Client: The site on my target, toxin ParE1/3/4, features a tryptophan in a loop, and my binder is a nanobody.

The target sequence: MGTFTLTDDAKEDLKEVKAYSLQHWNSAITRVYLQGMRNTMQIVADNDMGIDISAETWPGILCWPYERHSFFFVRVKGVIQVIGILHQSRLPKVLLKRRPA

The starting nanobody: QLQLVESGGGLVQAGGSMRLSCAASGTESINIMGWHRQAPGKQRELVAKILGESTFYDDSVKGRFTISRDNTKNTVYLQMNSLKVEDTAVYYCAALTITPYLSAYWGQGTQVTVSS

Co-folded model of the target and the binder:
């Protein structure tokens, strides 16, 4: 059982994802994509999931992929706080190789 | 690119107070800032961090230390009260950026020594 929240920075990142998707596709595709991302955040919160990226950052930073993006978060007492969302083209290659199948 | 410069360390008697400052310079938007410390012979550990409006503290410092951020400057502070000898360590400022690129930055560290 878990909960997720987004920081203001993460909300701005999400707005940029939405804007890009609307520019290149349509509202129906965009709605499905964003809902899938939120669903994935909920699954990560519920299941104590996360790829530990302490070696690339600093202790306590986790990430998880969804489609063409990854979201970054911290976890405290069953809550994840999403702190940023980054397109896979901007990820370090070491993180791309660690994506779950 | 981002540079972090700590200041404010030194020698203080147990029970005393000290304030550390960390100034960030550069053009990147910072998602998290925080303080870590490393005592002799020990691993570096998180002391406090600030992200958005949220703060987090290691249990050993709760109620004694306060992290804050100056919104008009890229500066984070650590107010340390009721200092104990076990708080003796090198304190490091740290910052994390995510957009447009994932990067972690560390200061050079500042020594805090608490004497009895």
């Amino acid at each position: 059982m878990g909960t997720f929240t987004l920081t203001d920075d993460a909300k701005e990142d999400l707005k940029e994802v939405k804007a890009y998707s609307l520019q290149h596709w349509n509202s129906a595709i965009t709605r499905v994509y964003l809902q899938g991302m939120r669903n994935t955040m909920q699954i990560v919160a519920d299941n104590d999931m996360g790829i530990d990226i302490s070696a690339e950052t600093w202790p306590g930073i986790l990430c998880w992929p969804y489609e063409r993006h990854s979201f970054f978060f911290v976890r405290v007492k069953g809550v994840i706080q999403v702190i940023g969302i980054l397109h896979q083209s901007r990820l370090p290659k070491v993180l791309l190789k660690r994506r779950p199948a | 690119q981002l540079q972090l410069v700590e200041s404010g360390g030194g020698l203080v008697q147990a029970g005393g107070s000290m304030r550390l400052s960390c100034a960030a310079s550069g053009t990147e938007s910072i998602n998290i800032m925080g303080w870590h410390r490393q005592a002799p012979g020990k691993q570096r550990e998180l002391v406090a961090k600030i992200l958005g409006e949220s703060t987090f503290y290691d249990d050993s410092v709760k109620g004694r230390f306060t992290i804050s951020r100056d919104n008009t400057k890229n500066t984070v502070y650590l107010q340390m009260n009721s200092l104990k000898v076990e708080d003796t360590a090198v304190y490091y400022c740290a910052a994390l950026t995510i957009t447009p690129y994932l990067s972690a930055y560390w200061g050079q560290g500042t020594q805090v020594t608490v004497s009895s």

Consultant: That tryptophan is target W58, initially surrounded by binder I32, H36, K49, L96 and W106. Nearby target strands offer hydrophobic F72, V74, V76 and I83. Numbering is sequential along each chain, without an antibody scheme. All structures and outcomes here are computed, and none is measured.

Client: What does S54T do in the binder's CDR2?

Consultant: It scores far below the starting design. S54 hydrogen-bonds to target Q81. Threonine keeps the hydroxyl and adds a methyl that may crowd it, but the mutant has no reliable docking to confirm this.

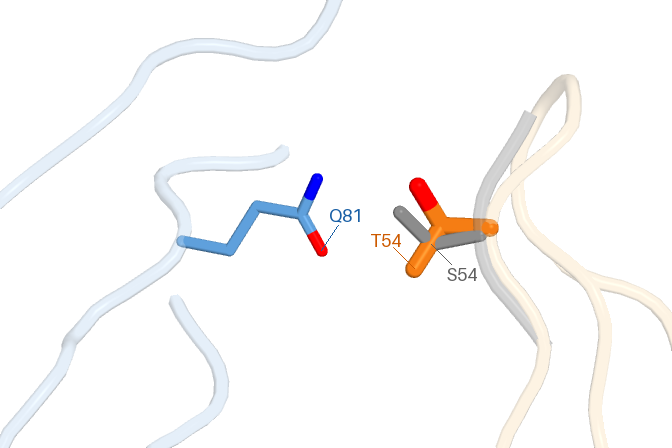
S54T overlaid on the earlier pose near Q81, with the old side chain gray, the new one orange and target residues blue. Only one of the repeated predictions is pictured each time, with dashes for its possible hydrogen bonds; the discussion ignores those that don't recur across predictions.

Client: And L51I, F56D and S103P together?

Consultant: Predicted affinity falls sharply. In CDR2, L51 rests against target Q81 and I83, and F56 against V76; CDR3's S103 has no stable contact. The mutant's placement is uncertain. A charge beside V76 could be costly, though no replacement is isolated.

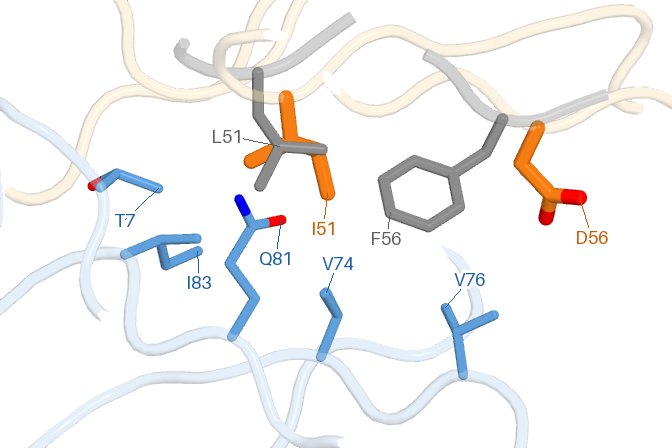
L51I and F56D near target V74, V76, Q81 and I83.

Client: What about I98Y in CDR3?

Consultant: It is far inferior by the score. I98 fits against target F72, I83 and G84. Tyrosine may be too large for that space, and no dependable complex emerges.

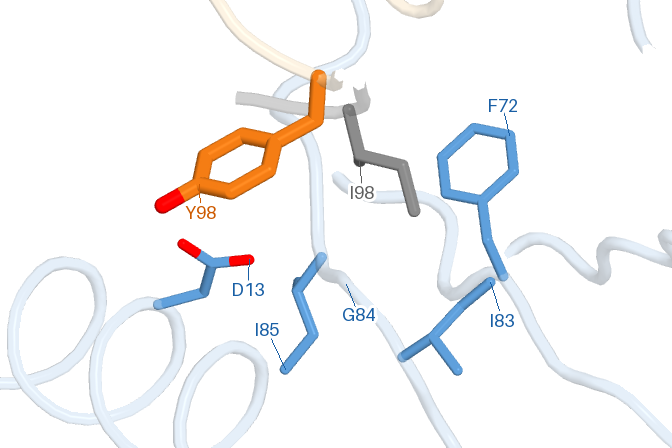
I98Y superimposed near target F72, I83 and G84.

Client: How do N31S, T99S and P100S fare?

Consultant: They score far below the start, with no settled pose. CDR1's N31 hydrogen-bonds to the backbone of target I83, T99 bonds to target D13, and P100 grazes target L86 and R90. Serines might weaken those bonds or loosen CDR3.

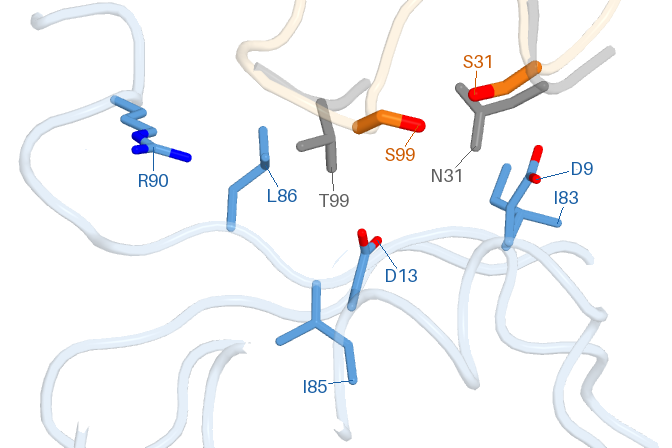
T99S and N31S near target D13, I83 and I85.

Client: Suppose I combine I32L, L51D and L102Y?

Consultant: Predicted affinity falls steeply. Binder I32 lies against target W58 and I83, L51 also meets I83, and L102 covers target T57 and F72. The new contacts are unresolved; charge at 51 and bulk at 102 are both plausible causes.

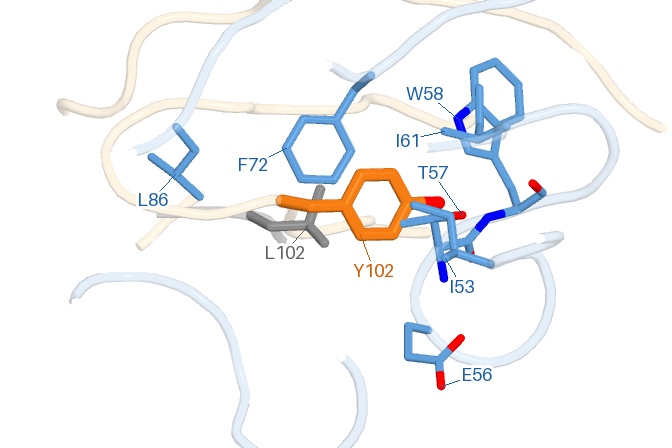
L102Y overlaid near target T57, W58 and F72.

Client: What happens with T99S, P100G and S103P?

Consultant: This mutant is greatly inferior by the score and cannot be placed reliably. Removing one proline and adding another may reshape CDR3, disturbing the bond from position 99 to target D13.

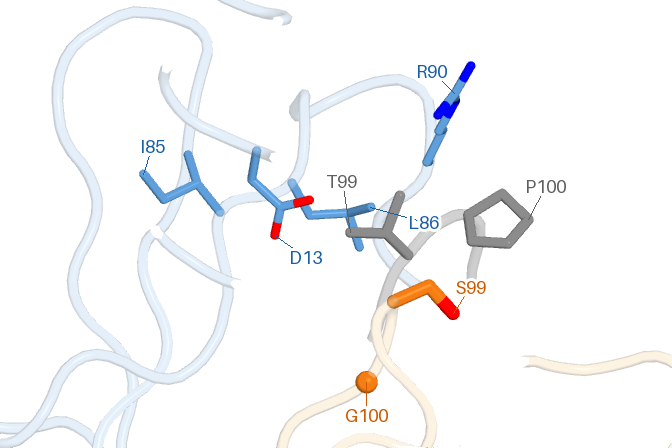
T99S and P100G superimposed near target D13, L86 and R90.

Client: And N31M, I32R and F56Y?

Consultant: They score far below the start. Methionine cannot reproduce N31's side-chain hydrogen bonding, arginine brings charge toward target W58 and I83, and tyrosine adds a hydroxyl near target V76. Without a trustworthy pose, each is only a suspect.

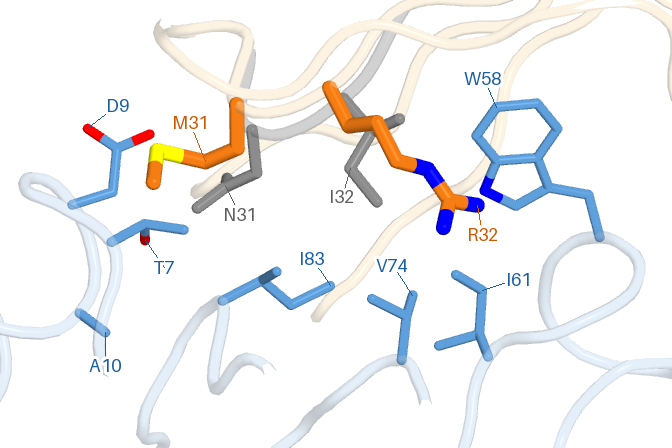
I32R and N31M overlaid near target W58 and I83.

Client: What does N31F do alone?

Consultant: Predicted affinity falls a long way, and the docking becomes uncertain. A phenyl ring cannot replace the amide's hydrogen bond to the backbone of target I83, so that bond, or asparagine's compactness, probably matters.

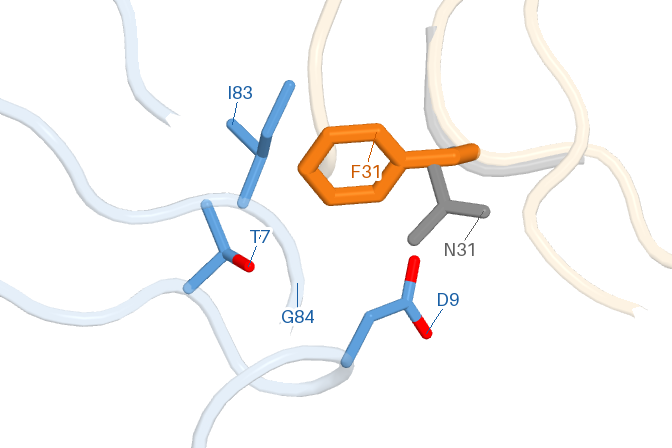
N31F superimposed near target D9, I83 and G84.

Client: How about L51S, F56L and L96I?

Consultant: That combination is far inferior by the score, with no clear binding mode. The smaller CDR2 residues may cover less of target I83 and V76. Isoleucine at 96 changes the branching where leucine meets target T57, W58 and I61.

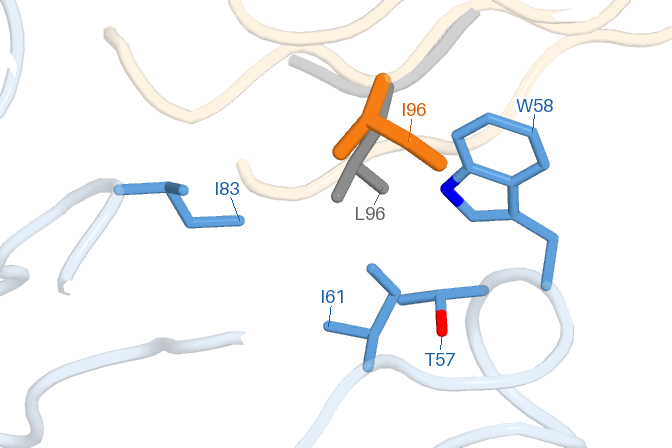
L96I overlaid near target T57, W58 and I61.

Client: And S54H, F56I and P100M?

Consultant: Predicted affinity falls heavily. The mutant gives up the serine bonded to target Q81, the ring against V76 and a loop-stiffening proline. Its geometry is too uncertain to show which loss matters.

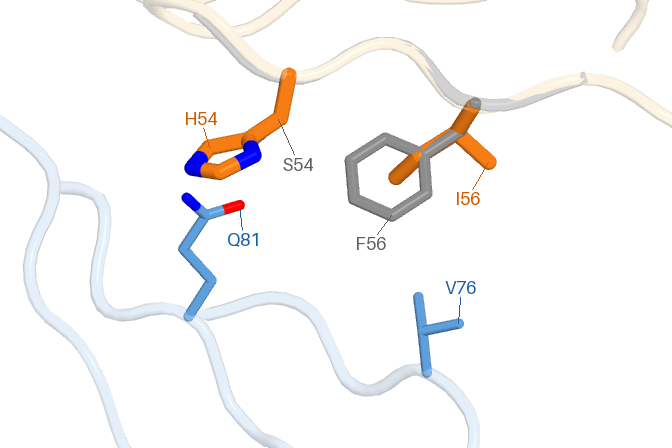
F56I and S54H superimposed near target V76 and Q81.

Client: What about L102Y by itself?

Consultant: It scores far below the start, so it is damaging without its earlier companions. No firm pose results; the space beside target T57 and F72 presumably suits leucine better than a long, rigid phenol.

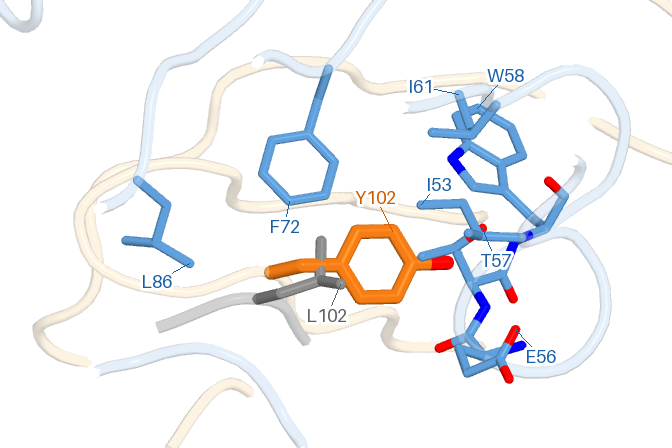
L102Y overlaid near target T57, F72 and L86.

Client: And P100D?

Consultant: It is much inferior by the score and lacks a credible docking. Proline's light touch on target L86 and R90 hardly explains that. Aspartate could in principle pair with R90, but loop rigidity may count for more.

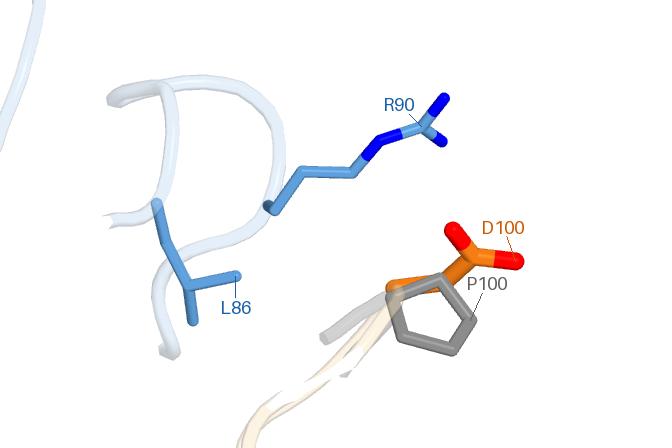
P100D near target L86 and R90.

Client: What does A104T do in CDR3?

Consultant: Predicted affinity rises, and this mutant becomes the current lead. Alanine sits against target T57, whereas threonine only brushes E56 and T57. Elsewhere, binder L51 gains contact with target V74, and T99 settles against target D13. The benefit may therefore come from a shift across the interface.

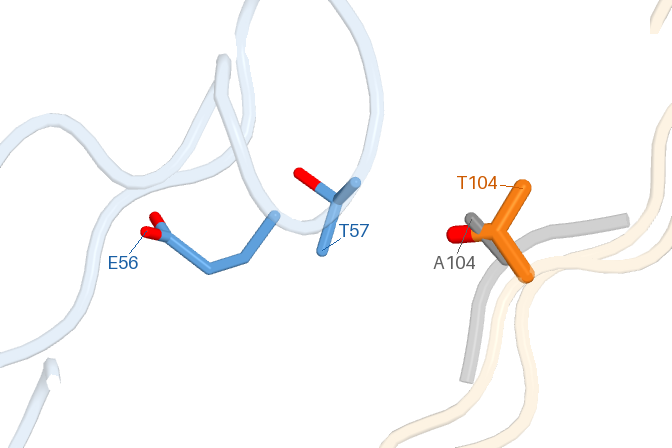
A104T near target E56 and T57.

Client: With T104 kept, what about I32L, L51I and G52E?

Consultant: The mutant scores above the current lead and replaces it, so all three carry forward. L32 keeps target W58 but leaves I83. I51 keeps target V74 and I83 but leaves Q81. Where glycine has no lasting contact, E52 reaches target T7 and hydrogen-bonds to the backbone of D8, despite their like charges. Binder T104 now meets W58, while S54 loses its bond to Q81 and T99 its close packing with D13. This comparison cannot divide the credit.

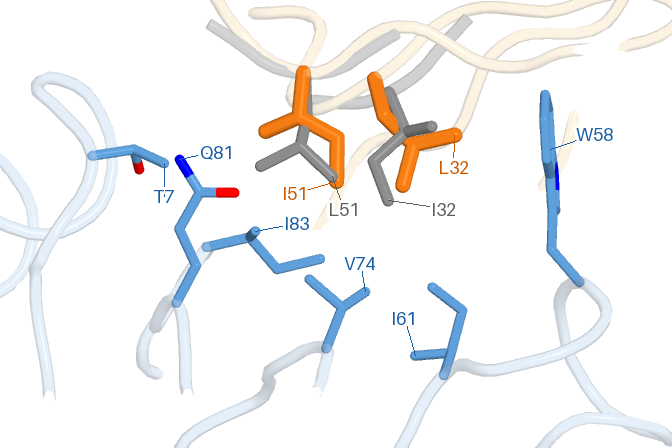
L51I and I32L near target W58, V74 and I83.

Client: How does T104N compare?

Consultant: It scores far below the current lead. Threonine's packing against target W58 gives way to hydrogen bonds with W58 and the backbone of E56. Those bonds may not repay the cost of stripping water from an amide, a cost that alanine avoids and threonine pays less of.

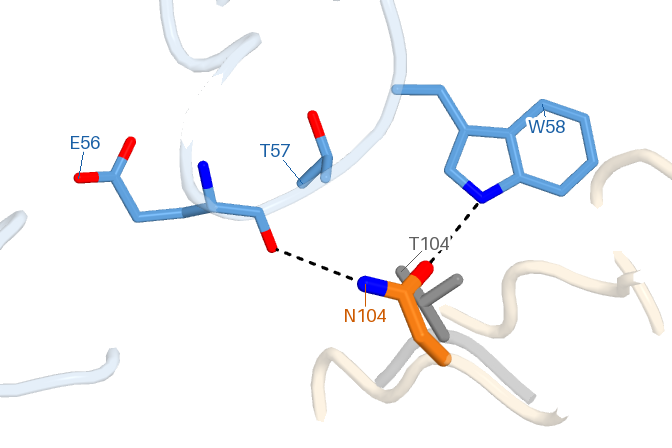
T104N near target E56, T57 and W58.

Client: And E52Y, S54L and T99S?

Consultant: Predicted affinity falls sharply, leaving no convincing pose. The mutant removes the glutamate engaging target T7 and D8, puts leucine beside polar Q81, and trims the threonine bonded to D13 and the backbone of I85. Every mutant containing T99S fares badly, but it never appears alone.

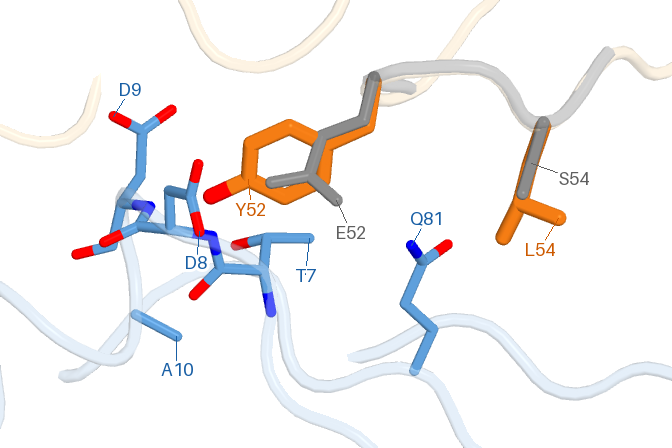
E52Y and S54L superimposed near target T7, D8 and Q81.

Client: What if I51L restores the original leucine?

Consultant: It is far inferior to the current lead by the score. Leucine keeps target I83 and picks up T7 and Q81 but loses V74, and binder T104 no longer rests on W58. This isolates a preference for isoleucine in this background, perhaps because its branching fits V74 and I83 better.

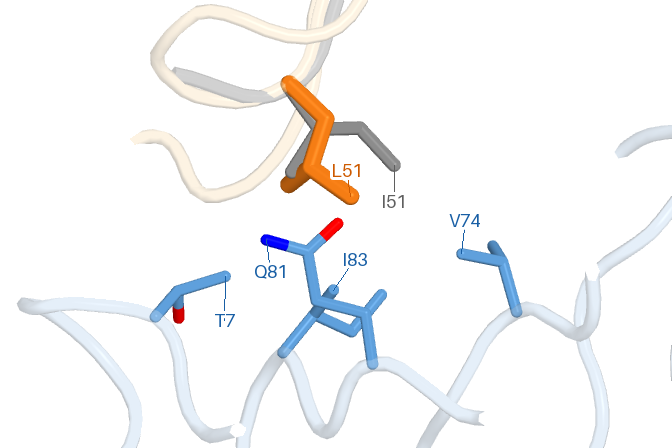
I51L near target T7, V74, Q81 and I83.

Client: Which design is best overall?

Consultant: The one carrying I32L, L51I, G52E and A104T. It scores far above the start, and its interface is confidently predicted.

Its sequence: QLQLVESGGGLVQAGGSMRLSCAASGTESINLMGWHRQAPGKQRELVAKIIEESTFYDDSVKGRFTISRDNTKNTVYLQMNSLKVEDTAVYYCAALTITPYLSTYWGQGTQVTVSS

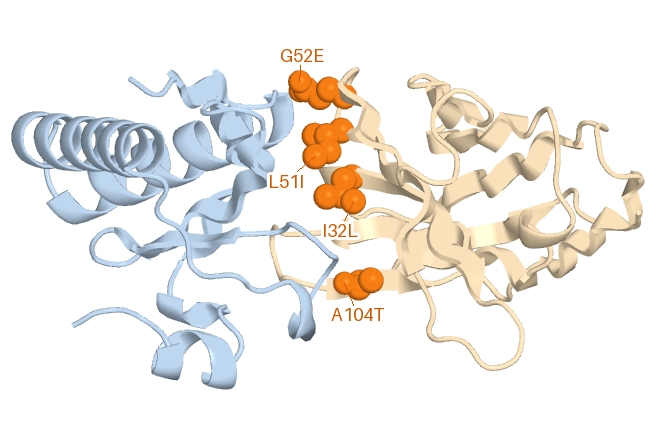
The final complex, with the target pale blue, the binder pale orange and side chains differing from the start as orange spheres.

Client: So what does this target want from a binder?

Consultant: The predictions favor enclosing target W58 with binder L32, H36, L46, K49, A94, L96 and a compact threonine at 104. The target's hydrophobic strands suit aliphatic I51, I98 and L102, with F56 against target V76. Polar binder residues supply the hydrogen bonds: N31 to the backbone of target I83, T99 to D13 and the backbone of I85, and E52 to the backbone of D8.

They disfavor phenylalanine at 31, tyrosine at 98 or 102, threonine at 54, aspartate at 100, asparagine at 104 and, in the final background, leucine at 51. Charges at 32, 51 and 56 also look risky, though that evidence comes only from combined replacements. Close fit appears to matter more here than added bulk or extra hydrogen bonds.